A protein surface that mixes long, positively charged side chains with aromatic rings and exposed backbone poses an awkward chemical problem: a partner has to accommodate charge, grease and hydrogen bonds within one small patch. Ribosome-binding factor A presented such a site to a 93-residue helical minibinder. All structures and binding outcomes described here came from computation, and none was measured.

Target sequence: MNRRMDRVNMLVRQEISRILAVEMNDPRLSSLISITEVRTSRDLRSAKVYFSVFGDQDAKQDAQAALESAGGYIHRTMKRNLKLKFAPFLSFQLDESIEQGADMLDLIGRNPPRDLHDEAL

Starting binder: SEELEERAERYSKKLKREGARALERVEEAEEEGEIEDADELAHEIYRIMNLPYEKMLPELYELVRRLGYDDIADEVYRIFDEFEEEAEEIRSR

Structure prediction before any mutation:
């Protein structure tokens, strides 16, 4: 049961990533956006699509707007390519777990930061 | 008001569920041959569902009424009615 939802989440994540990389012709969507997680509802009617953006706040806002504008296209393309009877309604949310300034500042104050790539030094 | 903003977000989620139901029905109509191509309607529904509550509500209502989805339209109106009742109660405190 949880394995079915994990499989659905993986298929949706992979297909959206492919659509962004191969089928979109929007420079706001090209090389700066990564899909980090998909959480599909148990009734399969909706999915929350988390993404990360390399760039400043303007780049993040542009990515959010571009994904929202392309949502219908992404939904329809995914439905056709995966041959789904039900394609979940997609909502896009910026993944801010690492980049939240208040949380990051608090972590810095208590523990000196390690590089996000966990590089040895 | 902070309490009103929290309620608006909850009711936005309710509206998004009705938008998802409208999209499902549009795609079923396409599969049955009643709509030739649902791409434009899917785009419209996604645009509407990314609006804030106060803009999403009238646009979703108008869309589902235009599509003849009266049961969904009734539910959208009920959501509006519920939110307005709660908002009036909060303002009266």
């Amino acid at each position: 049961m949880n394995r079915r939802m994990d499989r659905v989440n993986m298929l949706v994540r992979q297909e959206i990533s492919r659509i962004l990389a191969v089928e979109m012709n929007d420079p706001r969507l090209s090389s700066l956006i990564s899909i980090t997680e998909v959480r599909t509802s148990r009734d399969l009617r909706s999915a929350k699509v988390y993404f990360s953006v390399f760039g400043d706040q303007d780049a993040k806002q542009d990515a959010q707007a571009a994904l929202e504008s392309a949502g219908g296209y992404i939904h329809r393309t995914m439905k056709r390519n995966l041959k789904l009877k039900f394609a979940p309604f997609l909502s896009f949310q910026l993944d801010e777990s690492i980049e939240q300034g208040a949380d990051m500042l608090d972590l810095i104050g208590r523990n000196p930061p390690r590089d996000l790539h966990d590089e040895a030094l | 008001s902070e309490e009103l903003e929290e309620r608006a977000e909850r009711y936005s989620k309710k509206l998004k569920r009705e938008g998802a139901r409208a999209l499902e029905r549009v795609e079923e109509a396409e599969e049955e041959g009643e709509i030739e191509d649902a791409d434009e309607l899917a785009h419209e529904i996604y645009r509407i569902m990314n609006l804030p509550y106060e803009k999403m509500l009238p646009e979703l209502y108008e869309l589902v009424r235009r599509l003849g989805y009266d049961d969904i339209a009734d539910e959208v109106y009920r959501i509006f009615d519920e939110f307005e009742e709660e908002a009036e109660e909060i303002r009266s405190r």

Each mutant was made from, and compared with, the best design so far, called the template. Edits always refer to the binder.

The first mutant carried p.Glu31Pro, and predicted affinity fell. Glu31, in the binder's first helix, had formed a salt bridge with target Lys79, and the mutant could not be placed reliably. Proline removes both the charge and a backbone hydrogen-bond donor, and either loss may have mattered.

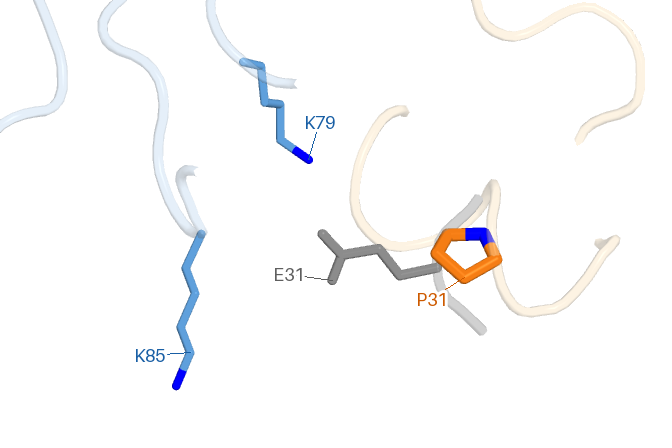
The p.Glu31Pro edit overlaid on the template pose near target Lys79 and Lys85, with the old side chain gray, the new one orange and target residues blue. Throughout, dashed lines are the polar contacts of just the one model drawn; the text counts only contacts that most of the models share.

With p.Ala42Leu, predicted affinity fell. Ala42, in the binder's second helix, had rested against target Arg76. No convincing complex emerged with leucine, whose forked end perhaps fitted that space poorly.

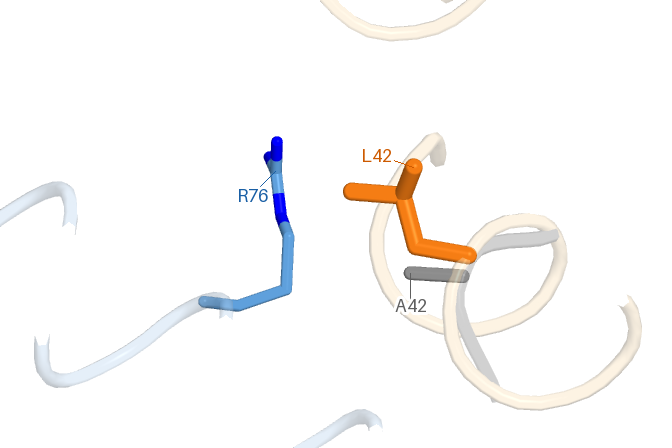
The p.Ala42Leu edit on the template pose, beside target Arg76.

The edit p.Glu24Met raised predicted affinity, making this mutant the template. Glu24, in the binder's first helix, had paired with target Arg45 and touched target Phe86. Methionine gave up the salt bridge but lay against both residues, while binder Asn50 gained a hydrogen bond to the backbone of target Glu68. Nonpolar contact, perhaps with that new bond, apparently made up for the lost charge.

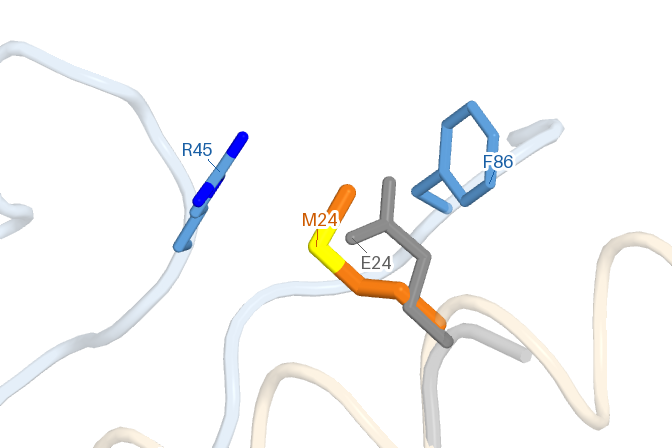
The p.Glu24Met edit with target Arg45 and Phe86.

Next came p.Met24Glu/p.Ala42Ile, and predicted affinity rose. The restored glutamate recovered its salt bridge with target Arg45, and isoleucine reached target His75 as well as Arg76. Elsewhere, binder Ala20 shifted from target Phe89 to Arg45, binder Asp39 lost its bridge to target Arg80, and the new Asn50 hydrogen bond disappeared.

This mutant became the template. It differed from the start only at position 42, so isoleucine accounted for the gain over the start. Since leucine has the same size and had lowered predicted affinity, shape probably mattered: isoleucine branches closer to the backbone.

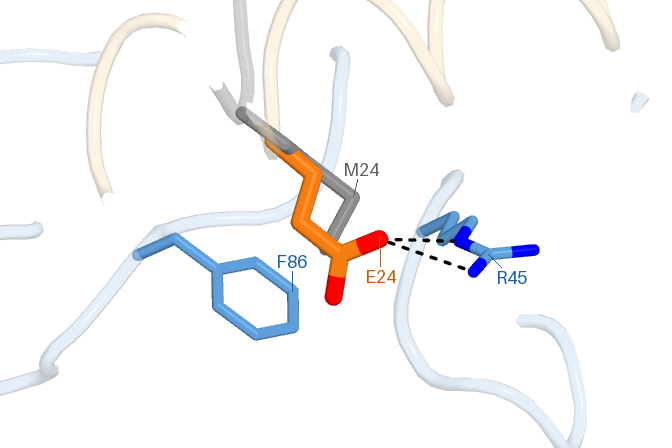
The p.Met24Glu edit with target Arg45 and Phe86.

For p.Leu23Gly/p.Ala38Gln, predicted affinity fell sharply. Binder Leu23 had nestled against target His75 and Phe89, whereas binder Ala38 only grazed target Arg76. The mutant had no dependable binding mode. Glycine strips away nonpolar surface and tends to loosen helices, making it the likelier cause, though the edits were not separated.

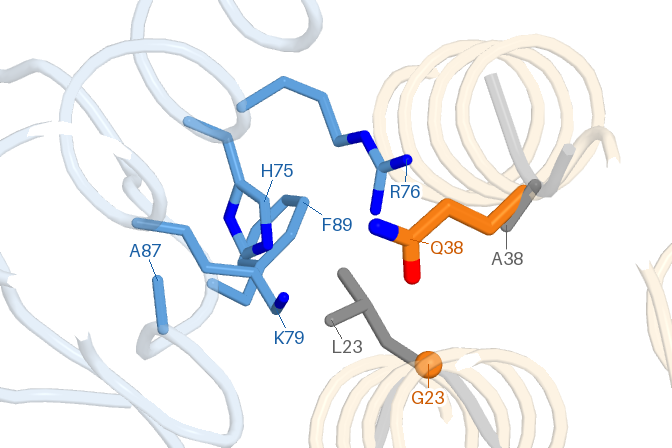
The p.Leu23Gly/p.Ala38Gln edits on the template pose, near target His75, Arg76 and Phe89.

The pair p.Glu27Ser/p.Met49Trp brought a large fall in predicted affinity. Glu27, in the binder's first helix, had bridged to target Arg76 and hydrogen-bonded to target His75 and the Ala87 backbone. Met49, in the second helix, had leaned on target Phe89. Serine may have been too short or tryptophan too bulky, but no trustworthy complex was available to tell.

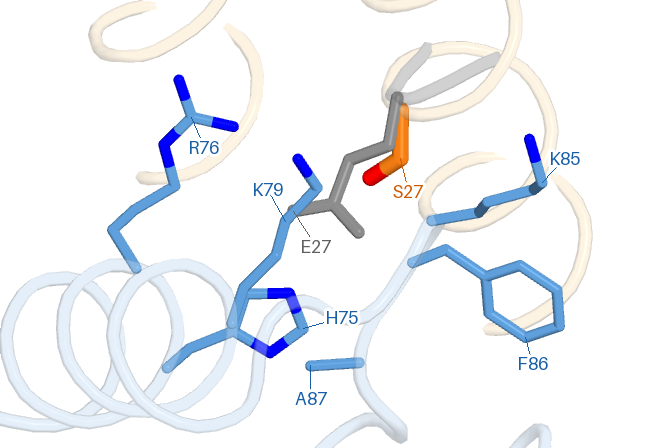
The p.Glu27Ser edit on the template pose, near target His75, Arg76, Lys79 and Ala87.

With p.Glu27Tyr/p.Phe80Arg, predicted affinity dropped steeply, and the binder's placement became uncertain. Tyrosine could not replace the negative charge that binder Glu27 had offered target Arg76. Phe80, in the binder's fourth helix, had no consistent target contact, so any harm from arginine there was presumably indirect.

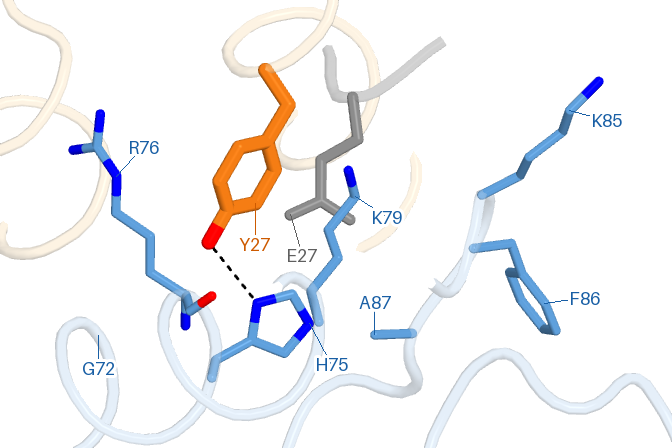
The p.Glu27Tyr edit among target His75, Arg76, Lys79 and Phe86.

The mutant p.Leu23Met/p.Ile42Gln saw predicted affinity fall far below the template's. The two original side chains had both touched target His75, with leucine also meeting target Phe89 and isoleucine target Arg76. No credible arrangement replaced those contacts. A more flexible chain at one position and a polar amide at the other may have undone a snug nonpolar fit.

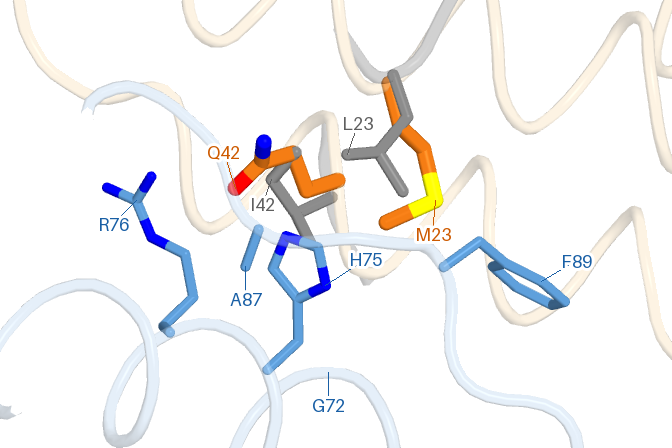
The p.Leu23Met/p.Ile42Gln edits on the template pose, near target His75, Arg76 and Phe89.

After p.Glu24Ala/p.Glu31Gln, predicted affinity fell heavily. The edits removed the acidic partners of target Arg45 and Lys79, and the docking became unreliable. Methionine had already shown that binder position 24 could do without a charge, so alanine's short reach, the neutral residue at 31, or both offered a better explanation.

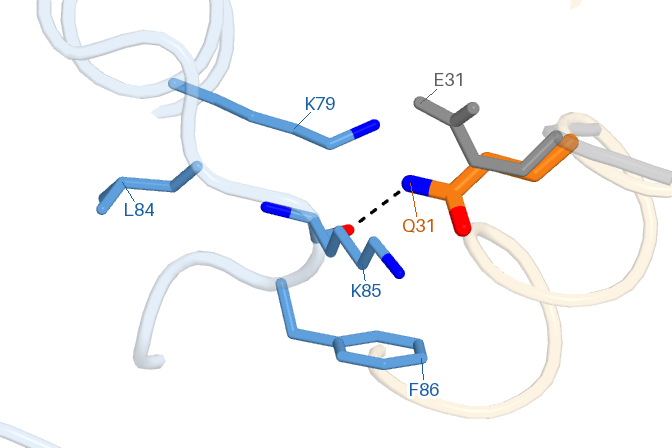
The p.Glu31Gln edit with target Lys79, Leu84, Lys85 and Phe86.

Introducing p.Ala20Trp/p.His43Val greatly lowered predicted affinity. Binder Ala20 had touched target Arg45, and binder His43, in the second helix, had lain against target Gly72 and Tyr73. The mutant found no clear seat. Tryptophan might have crowded the site, while valine might have covered less of it than the histidine ring.

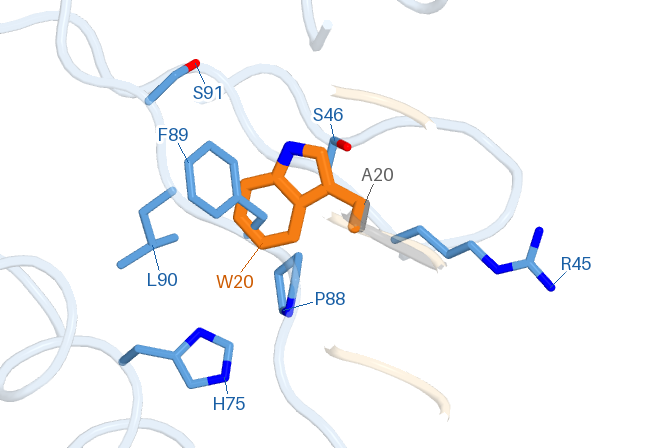
The p.Ala20Trp edit on the template pose, near target Arg45, Ser46, Pro88 and Phe89.

For p.His43Asn/p.Tyr46Leu, the fall in predicted affinity was large. Binder Tyr46 had spread across target Gly71, Gly72, His75, Phe89 and Leu90, hydrogen-bonding to His75 and the Leu90 backbone. Glycines leave room for a flat ring to approach a helix, and leucine has neither that ring nor a hydroxyl. This plausibly explained the lack of a well-defined complex, although losing binder His43 could have contributed.

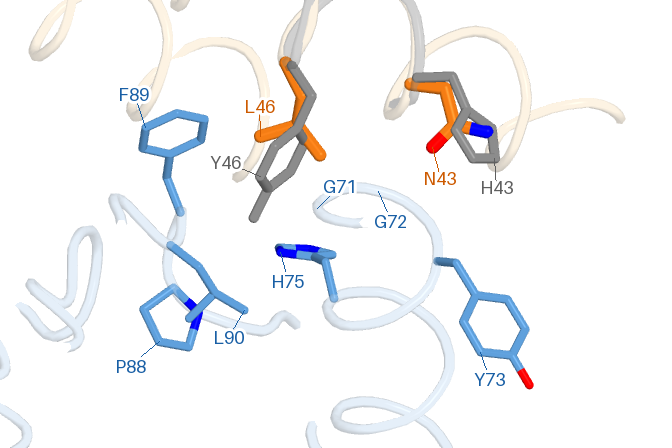
The p.His43Asn/p.Tyr46Leu edits on the template pose, near target Gly72, Tyr73, His75 and Leu90.

With p.Leu57Ala/p.Phe80Met, predicted affinity rose, and both edits entered the template. These positions, in the binder's third and fourth helices, made no lasting contact with the target before or after. The contacts therefore did not explain the gain.

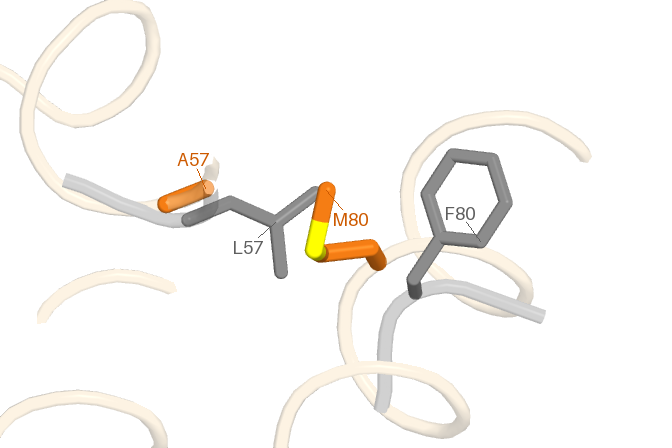
The p.Leu57Ala/p.Phe80Met edits, with no target residue near enough to draw.

The combination p.Glu27Asn/p.Ala38Gly sent predicted affinity sharply down. Asparagine is shorter than glutamate and neutral, so it probably could not maintain the links to target His75 and Arg76. Glycine at binder position 38, on the fringe of the interface, may also have weakened the second helix. The resulting complex was too uncertain to interpret.

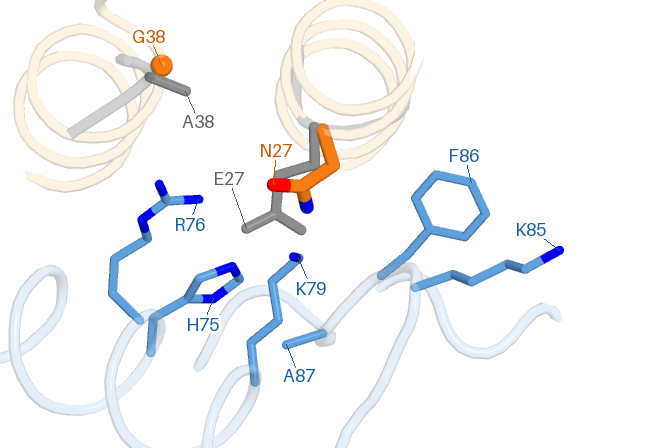
The p.Glu27Asn/p.Ala38Gly edits on the template pose, near target His75, Arg76 and Lys79.

For p.Ala20Ile/p.Tyr77Lys, predicted affinity rose, and this mutant became the template. Where binder Ala20 had touched only target Arg45, isoleucine also reached target Phe89. Binder Leu23 lost its own contact with that ring, but binder Arg21 no longer sat close to the like-charged target Arg45. Better packing and less repulsion were plausible reasons for the gain. Binder position 77, in the fourth helix, had no persistent target contact with either residue, though its contribution could not be excluded.

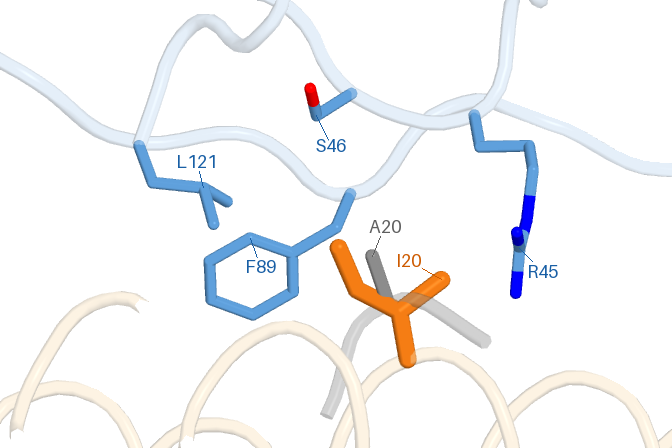
The p.Ala20Ile edit with target Arg45, Ser46, Phe89 and Leu121.

With p.Glu27Arg/p.Met49Ile, predicted affinity fell steeply, leaving no reliable picture of the complex. In this template, binder Glu27 bridged to both target Arg76 and Lys79, so arginine would have brought a positive charge to two others. Isoleucine might also have disturbed the contact between binder Met49 and target Phe89.

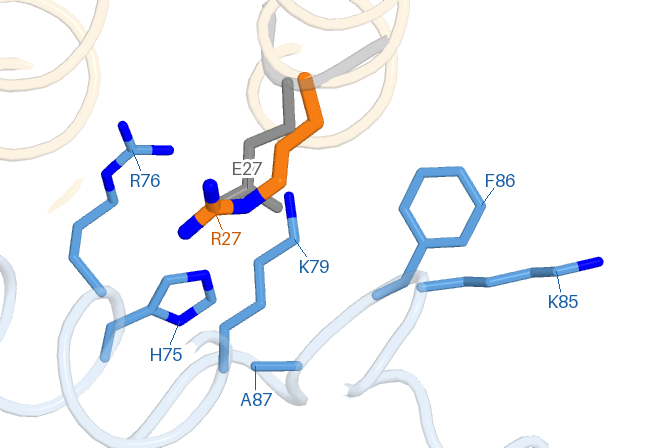
The p.Glu27Arg edit on the template pose, near target His75, Arg76 and Lys79.

The pair p.Arg17Leu/p.Asp37Trp left predicted affinity about level, and the template was kept. Binder Arg17, in the first helix, had only brushed target Arg45 and Leu121, and leucine still brushed Arg45. Binder Asp37, in a loop, had a faint contact with target Arg76 that tryptophan did not retain. Both positions seemed peripheral enough to tolerate very different chemistry.

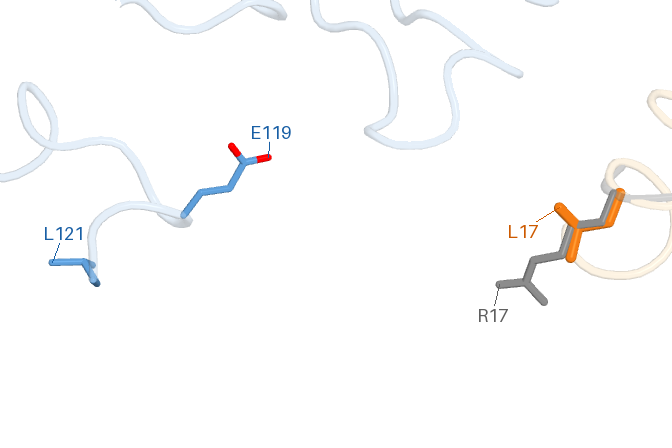
The p.Arg17Leu edit with target Glu119 and Leu121.

The mutant p.Arg17His/p.Tyr46Leu showed a large fall in predicted affinity and could not be docked with confidence. Binder position 17 had just tolerated a substitution, so suspicion rested on losing the tyrosine ring and its hydrogen bonds to target His75 and Leu90, although that edit was never tested alone.

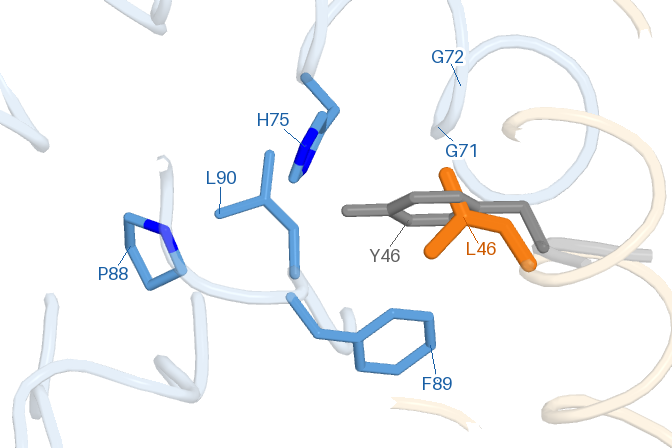
The p.Tyr46Leu edit on the template pose, near target Gly71, Gly72, His75, Phe89 and Leu90.

The best design overall carried p.Ala20Ile/p.Ala42Ile/p.Leu57Ala/p.Tyr77Lys/p.Phe80Met. Its predicted affinity was far above the start's, and its interface was modelled with confidence.

Final binder: SEELEERAERYSKKLKREGIRALERVEEAEEEGEIEDADELIHEIYRIMNLPYEKMAPELYELVRRLGYDDIADEVKRIMDEFEEEAEEIRSR

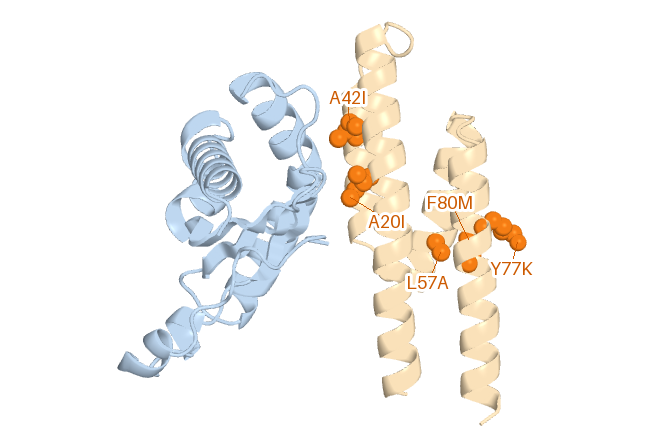
The final complex, with the target pale blue, the binder pale orange and side chains that differ from the start as orange spheres.

The predictions favored a binder whose first two helices combined acidic side chains with closely fitted nonpolar ones. In the best design, binder Glu27 engaged target His75, Arg76 and Lys79, binder Glu30 and Asp39 added bridges to Arg76, and binder Glu24 paired with target Arg45, although methionine had also served there. Binder Tyr46 supplied a ring over the target's glycines and a hydroxyl for hydrogen bonding. Medium-sized hydrophobic residues filled in around it: binder Ile20 and Met49 on target Phe89, binder Leu23 on target His75, and binder Ile42 on target Arg76.

The predictions disfavored proline at binder position 31 and leucine at 42. They also went against every mutant that replaced binder Leu23, Glu27, His43, Tyr46 or Met49, or put tryptophan at 20, though those warnings all came from paired edits.